Student: How does an antibody grip a site where exposed hydrophobic side chains sit among charged ones? The target is a Lar family restriction alleviation protein from Bacteroidales, or possibly one domain of it: MNKKVILPCPFCGEIPVLERQYLPASLCLSCKNDNCYVNPAIEITVFCKQNSDGFTFAPQFEQHENEIIEKWNKRNV

The starting antibody Fv is: VH: EVQLVQSGGDLVQPGGSLRLSCAVSGFTIRLYYMTWVRQAPGRGLEWVSLITLVGKTYYADSVKGRFTISRDNSKNTLYLQMNSLRVEDTAVYYCARVGTYSESTDAFDYWGQGTLVTVSS VL: DIQMTQSPSALSASVGDRVTITCQASQDIDTRLNWYQQKPGKAPKLLIYDASKLHTGVPSRFSGGGSGTDFTFTISSLQPEDIATYYCHQYFSDPQTFGQGTKVELK

Computed backbone of the complex, before any changes:
């Protein structure tokens, strides 16, 4: 699937960082700029697909990346 | 440089309460997951709790309902409120920063110096 | 819960020796494993993340490998400052768990 473009931080204009975490399985999108007085951050839970062995699982990061980017990009004027 | 400086360890009686503090510098605490890990005397490491960027909290079953992880972003400080303390909670408690995929995937990349909590009659 | 079993629980070696520690997971954890060093009276220090990747500033004599259930940690040439207890740590499944530790001593 095509990855959406991540817009700059709406408060400082710097490029935000998209991060993956395994425990809990999540995506985070945040402004890491030390000079930003806001440093906005959002986080979503990602689904984990249980493998056929019944015991291992894989976080579905790619399937959720556009979701968090859309939330970040949403600007209500 | 990244530093995590802990305080608040003490000797308390069973059933007592204690709050541990972890003041950080060299990074903005609100932008990282943070965690607590404990080590009973002469024993290995046990994960205790984690707080996410947006303030979601997670706990080991052994402390759930008794411990509360929190942070004060304006003070760049992480806390662990421990209530209904038991003898088995006796340990050195460490705070740590959780790394990200691009730097140190879900690893605890920087640790505080540890603080001893002793729960004894 | 995923159990992490380290071998050996203790070892003695001379300066310059190759030291190998193993960590076995009770189930497949892919590469979601880290290694920490803990010197007496000190906090743990991250050495290896994602099974094989060196954390910033870690000397190249440290290495890690493996995937699935069997993992190795190697010190290619033991130095006096490497005297410590070493822990593996899985972050595949809640609760996160650590191995019981391997104490490395000088002969």
């Amino acid at each position: 699937m095509n990855k959406k473009v991540i817009l700059p931080c709406p408060f400082c204009g710097e490029i935000p960082v998209l991060e993956r975490q395994y425990l809990p399985a999540s995506l985070c999108l945040s402004c890491k700029n030390d000079n930003c007085y806001v440093n906005p951050a959002i986080e979503i839970t990602v689904f984990c697909k249980q493998n056929s062995d019944g015991f291992t699982f894989a976080p579905q990061f790619e399937q959720h990346e556009n979701e968090i980017i859309e939330k970040w990009n949403k600007r209500n004027v | 440089e990244v530093q995590l400086v802990q305080s608040g360890g003490d000797l308390v009686q069973p059933g007592g309460s204690l709050r541990l503090s972890c003041a950080v510098s060299g990074f903005t605490i609100r932008l990282y997951y943070m965690t607590w890990v404990r080590q009973a005397p002469g024993r290995g490491l046990e994960w205790v709790s984690l707080i996410t960027l947006v303030g979601k909290t997670y706990y080991a079953d052994s402390v759930k309902g008794r411990f509360t992880i929190s942070r004060d972003n304006s003070k760049n400080t992480l806390y662990l409120q421990m209530n209904s303390l038991r003898v088995e909670d006796t340990a050195v408690y460490y705070c740590a920063r959780v790394g990200t995929y691009s730097e140190s995937t879900d690893a605890f990349d920087y640790w505080g110096q540890g603080t001893l909590v002793t729960v004894s009659s | 819960d995923i159990q992490m079993t380290q071998s050996p629980s203790a070892l003695s070696a001379s300066v310059g020796d190759r030291v190998t520690i193993t960590c076995q997971a009770s189930q497949d954890i892919d590469t979601r494993l880290n290694w920490y060093q803990q010197k007496p009276g000190k906090a743990p220090k991250l050495l290896i993340y994602d099974a094989s990747k060196l954390h910033t500033g870690v000397p190249s004599r440290f290495s890690g490998g493996g995937s699935g259930t069997d993992f190795t940690f190697t010190i290619s040439s033991l130095q006096p400052e490497d005297i410590a207890t070493y822990y593996c740590h899985q972050y595949f499944s809640d609760p996160q768990t650590f191995g019981q530790g391997t104490k490395v001593e000088l002969k």

Tutor: It has to cover the greasy patches while giving buried polar groups hydrogen-bond partners. Each chain is numbered sequentially. Structures and outcomes here are computed, so every verdict reflects a prediction rather than a measured affinity.

Student: Is heavy Asp106 to Phe with light Phe92 to Asp an upgrade?

Tutor: No, a large predicted downgrade. In CDR-H3, Asp106 hydrogen-bonds to the backbone of target Tyr22 and Leu23, which Phe's side chain cannot do. In CDR-L3, Phe92 rests on target Thr56. The mutant has no reliable pose, and either substitution could be responsible.

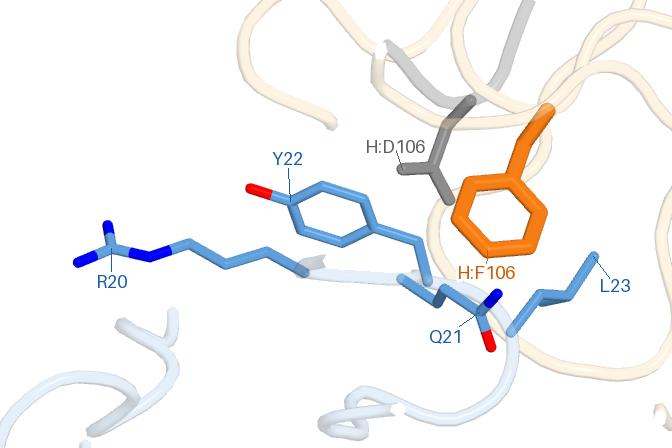
Heavy Asp106 to Phe near target Tyr22 and Leu23, with the old side chain gray, the new one orange and the target blue. Here and below, any dashes link polar atoms that lie close in one sampled model; the discussion ignores those that don't recur across predictions.

Student: What is the verdict on heavy Ser104 to Glu, light Arg32 to His and light Asp94 to Met?

Tutor: Unfavourable; predicted binding goes down. In CDR-L1, His32 keeps Arg's contact with target Tyr22 but loses Pro59. Met94 in CDR-L3 settles against target Leu23, while heavy 104 in CDR-H3 makes no lasting contact either way. Their effects cannot be separated.

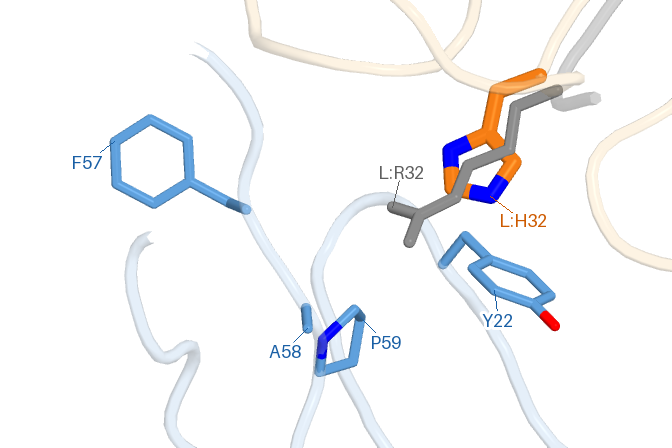
Light Arg32 to His, with target Tyr22 and Pro59.

Student: How does heavy Thr100 to Lys affect the favourability of binding?

Tutor: It is predicted to go down. Both side chains lie against target Glu19 from CDR-H3, but Lys gains no salt bridge. Heavy Tyr33 also loses target Ser26 and Cys28, suggesting that the longer side chain disturbs the fit.

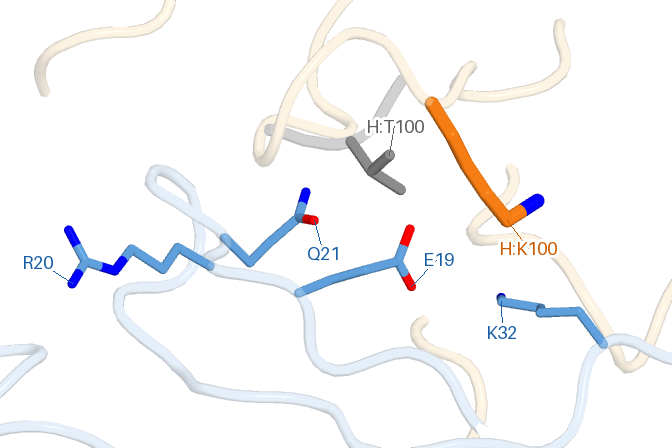
Heavy Thr100 to Lys, with target Glu19 and Gln21.

Student: Does binding get better or worse with light Phe92 to His?

Tutor: Better, the prediction says, so this becomes the current lead. Both rings rest on target Thr56, which explains little. The gains are remote: the heavy Leu53 backbone hydrogen-bonds to target Glu43, and heavy Lys56 to target Thr45.

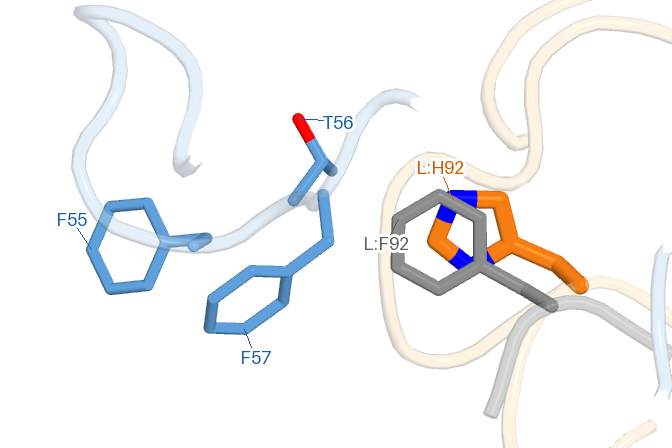
Light Phe92 to His, with target Thr56 and Phe57.

Student: After light Asp94 to Met alone, does the binder attach better?

Tutor: No, it is predicted to attach less well. Met packs against target Leu23, which Asp only grazes. However, light His92 loses target Thr56 and heavy Thr52 loses target Pro24, so the local gain may cost fit elsewhere.

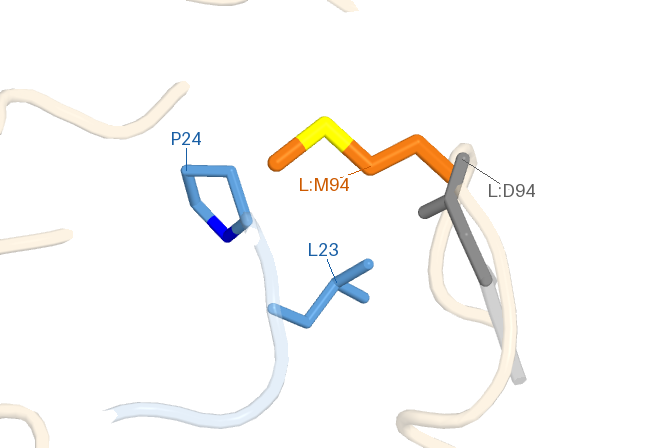
Light Asp94 to Met, with target Leu23 and Pro24.

Student: Is heavy Thr100 to Ser, with heavy Ser104 to Gly and light Ser93 to Thr, an upgrade?

Tutor: More of a predicted sidegrade, so the current lead stays. Ser keeps the hydroxyl that Thr100 now uses to bond with target Glu19. The other positions, in CDR-H3 and CDR-L3, only brush the target before and after.

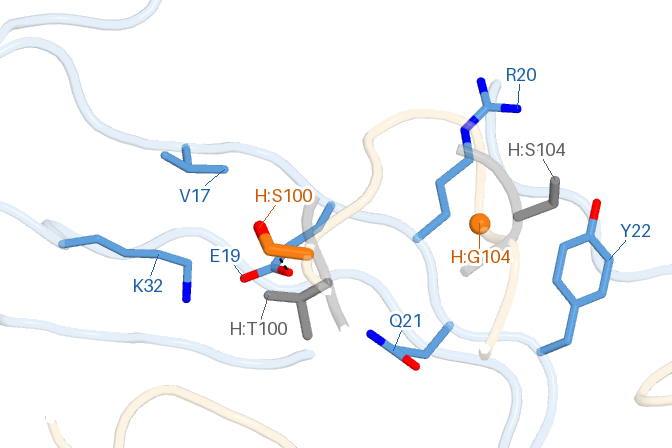
Heavy Thr100 to Ser and Ser104 to Gly, with target Glu19, Arg20 and Tyr22.

Student: What verdict goes to heavy Leu31 to Tyr, Tyr32 to Trp and Thr105 to Leu?

Tutor: Very unfavourable; predicted binding falls sharply, with no dependable pose. In CDR-H1, Leu31 contacts target Lys32 and Asn39, while heavy Tyr32 and CDR-H3's Thr105 only skim the surface. All the replacements are larger, so crowding is plausible.

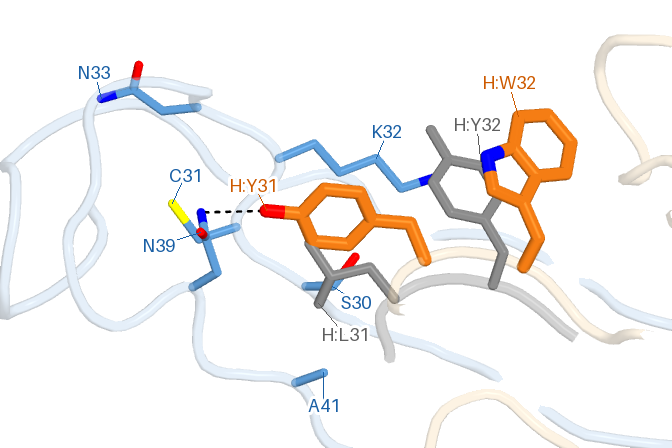
Heavy Leu31 to Tyr and Tyr32 to Trp, with target Lys32 and Asn39.

Student: How is favourability affected by heavy Tyr32 to Asp with light Tyr91 to Met?

Tutor: The model has it dropping steeply and cannot place the binder with confidence. Light Tyr91 in CDR-L3 lies against target Tyr22, and flexible Met may be a poor substitute for that ring. Heavy Tyr32 hardly meets the target but could support its own loop.

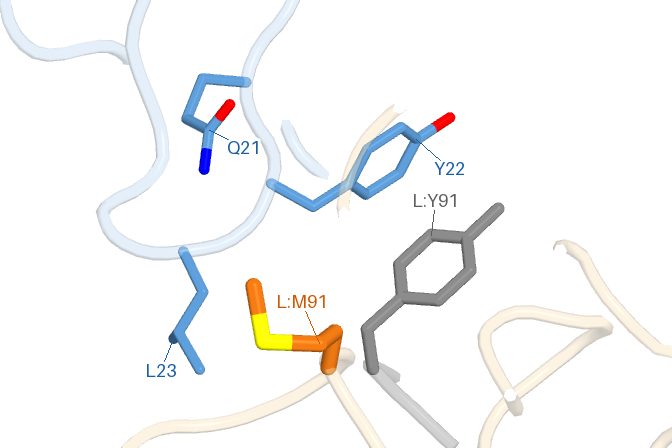
Light Tyr91 to Met, with target Tyr22 and Leu23.

Student: Better or worse with heavy Tyr33 to Arg, heavy Thr52 to Ser and light Asp94 to Met?

Tutor: Most likely better, by prediction, and the current lead takes all three. In CDR-H1, Arg33 trades Tyr's hydrogen bonds with target Ser26 and Glu43 for bonds to Gln21 and the Leu23 backbone. Ser52 in CDR-H2 gives up Thr's bond to target Glu43 and its contact with Pro24. Met94 now covers both Leu23 and Pro24. Since Met alone fares worse, its value may depend on these heavy-chain changes.

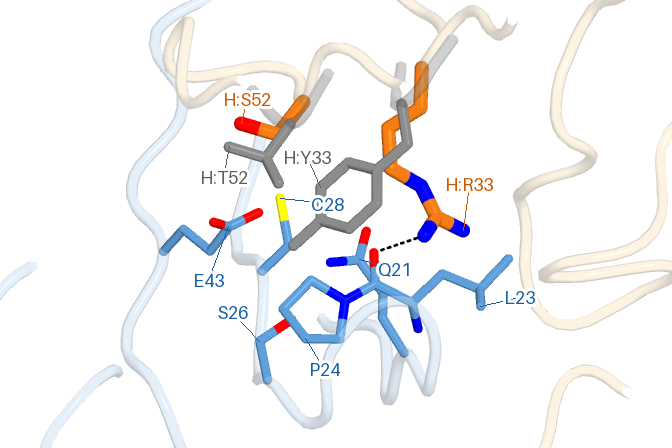
Heavy Tyr33 to Arg and Thr52 to Ser, with target Gln21, Leu23, Pro24 and Glu43.

Student: Does it attach better after heavy Arg33 to Gln and light Arg32 to Thr?

Tutor: No, far less well in the model. Gln33 still bonds to target Gln21 but misses the Leu23 backbone. Thr32 touches target Tyr22 without Arg's hydrogen bond, and heavy Asp106 loses its hold there too. Both replacements shorten the reach and remove a charge; either could matter.

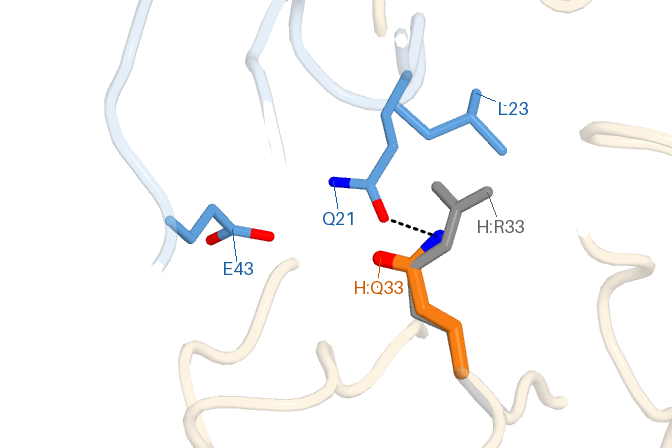
Heavy Arg33 to Gln, with target Gln21 and Leu23.

Student: Is heavy Arg30 to Ile, with heavy Arg33 to Tyr and light His92 to Ile, an upgrade?

Tutor: No, a large computed downgrade. Tyr33 recovers its bonds to target Ser26 and Glu43, but Ile30 in CDR-H1 loses Arg's contact with target Asn39. Ile92 cannot make the bond His now has to the target Phe57 backbone. Those lost polar contacts may be the cost.

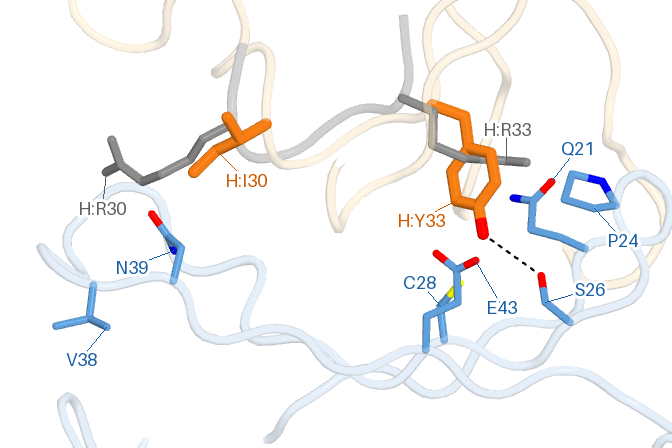
Heavy Arg33 to Tyr and Arg30 to Ile, with target Ser26, Asn39 and Glu43.

Student: Your verdict on heavy Leu31 to Phe, Ser52 to Asp and Thr105 to Ser?

Tutor: Strongly unfavourable; expected binding plunges. Phe31 keeps Leu's contacts and adds target Asp34, while Ser105 loses a marginal touch. Asp52 puts a negative charge beside target Glu43, making repulsion a likely contributor, though it is not tested alone.

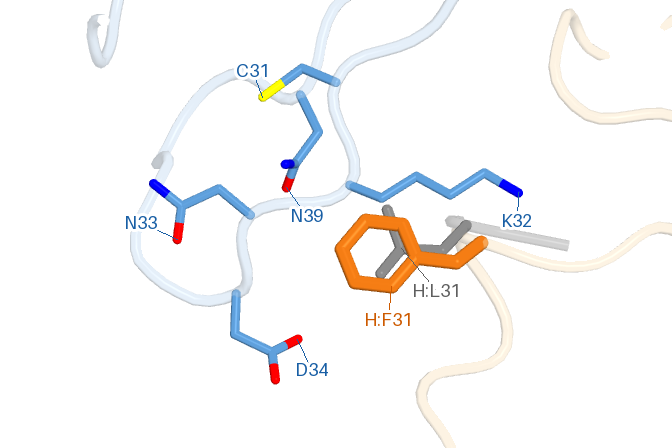
Heavy Leu31 to Phe, with target Lys32, Asp34 and Asn39.

Student: What does heavy Leu31 to His do to favourability?

Tutor: It goes down in the prediction, despite new hydrogen bonds to target Asp34 and the Lys32 backbone. Heavy Leu53 loses target Ala41, and heavy Asp106 loses packing on target Leu23. Every mutant with a ring at heavy 31 fares worse, so Leu's shape may fit best.

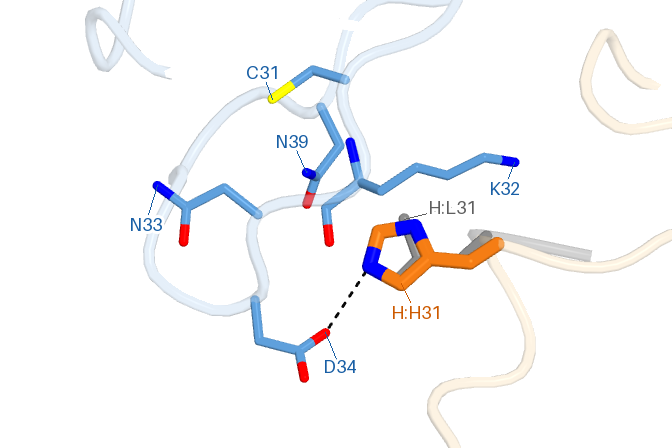
Heavy Leu31 to His, with target Lys32, Asp34 and Asn39.

Student: Is binding better or worse with light Gln96 to Lys?

Tutor: Most likely worse, as modelled. This CDR-L3 position touches target Leu23 either way, but light Tyr91 loses its contact there. A charge beside that hydrophobic side chain is probably costly to bury.

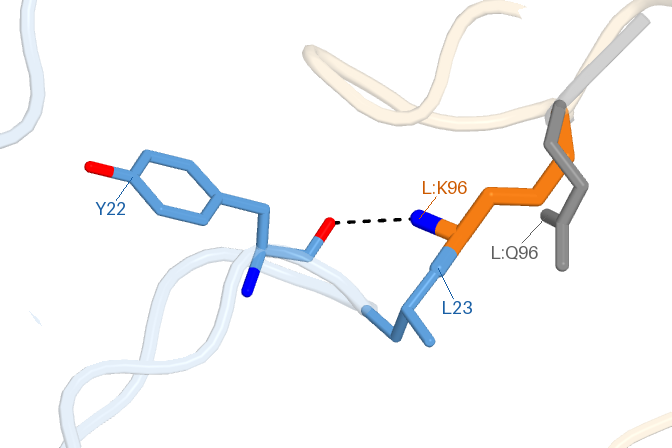
Light Gln96 to Lys, with target Tyr22 and Leu23.

Student: After heavy Tyr101 to Asn and light Asp28 to Gly, does it attach better?

Tutor: No, about as before in the prediction, so neither is kept. Heavy 101 in CDR-H3 bonds to target Glu19 through its backbone, which Asn preserves. Gly28 in CDR-L1 swaps packing on target Thr56 for a backbone bond with Phe55, while heavy Thr100 loses its bond to Glu19.

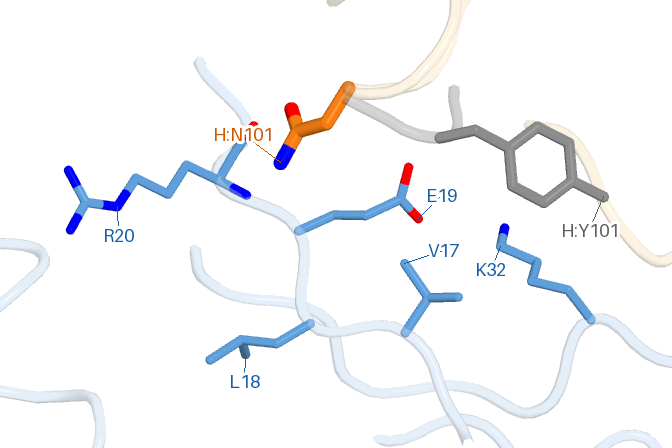
Heavy Tyr101 to Asn, with target Glu19 and Lys32.

Student: Is heavy Thr28 to Lys with light His92 to Phe an upgrade?

Tutor: Yes, a predicted upgrade, and both are kept. In CDR-H1, Lys28 bonds to the backbone of target Asp34, which Thr scarcely reaches. Phe92 gives up His's hydrogen bond but nestles among target Tyr22 and Thr56 through Pro59. This reverses an earlier gain, so either context matters or Lys28 carries the improvement.

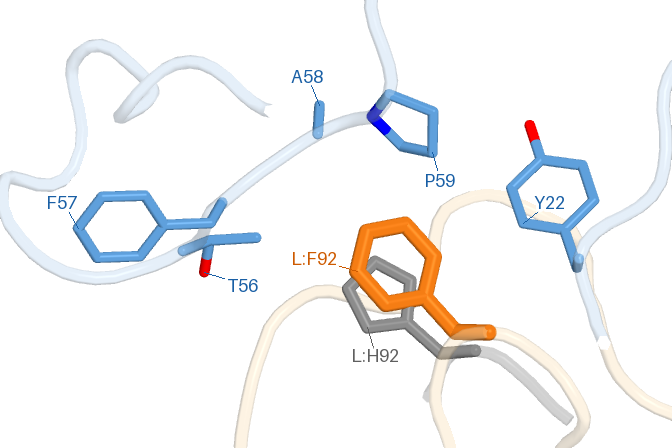
Light His92 to Phe, with target Tyr22, Thr56, Phe57, Ala58 and Pro59.

Student: Which design is best overall?

Tutor: That mutant, predicted to bind far better than the start, with a confidently modelled interface. It carries heavy Lys28, Arg33 and Ser52, plus light Met94: VH: EVQLVQSGGDLVQPGGSLRLSCAVSGFKIRLYRMTWVRQAPGRGLEWVSLISLVGKTYYADSVKGRFTISRDNSKNTLYLQMNSLRVEDTAVYYCARVGTYSESTDAFDYWGQGTLVTVSS VL: DIQMTQSPSALSASVGDRVTITCQASQDIDTRLNWYQQKPGKAPKLLIYDASKLHTGVPSRFSGGGSGTDFTFTISSLQPEDIATYYCHQYFSMPQTFGQGTKVELK

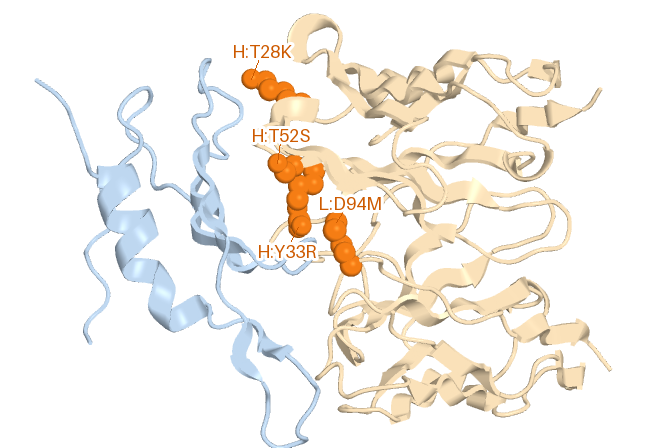
The final complex, with the target pale blue, the binder pale orange and side chains that differ from the start as orange spheres.

Student: So what does this target want?

Tutor: The predictions favor hydrophobic cover around target Tyr22, Leu23 and Pro24, from light Tyr91, a ring at light 92 and, alongside heavy Arg33 and Ser52, light Met94. Heavy Leu53 and Val54 cover the strand around target Ala41.

They also favor long hydrogen-bond donors: heavy Lys28, Arg30 and Arg33 toward target Asp34, Asn39 and Gln21, and light Arg32 toward Tyr22. Heavy Asp106 supplies an acceptor for the target backbone. Many of these preferences rest on combined substitutions and remain tentative.

Keep Leu at heavy 31 and a small hydroxyl side chain at heavy 100. Avoid Lys at heavy 100 or light 96, and probably an acid facing target Glu43. An added contact can come with losses elsewhere, so judge the whole interface.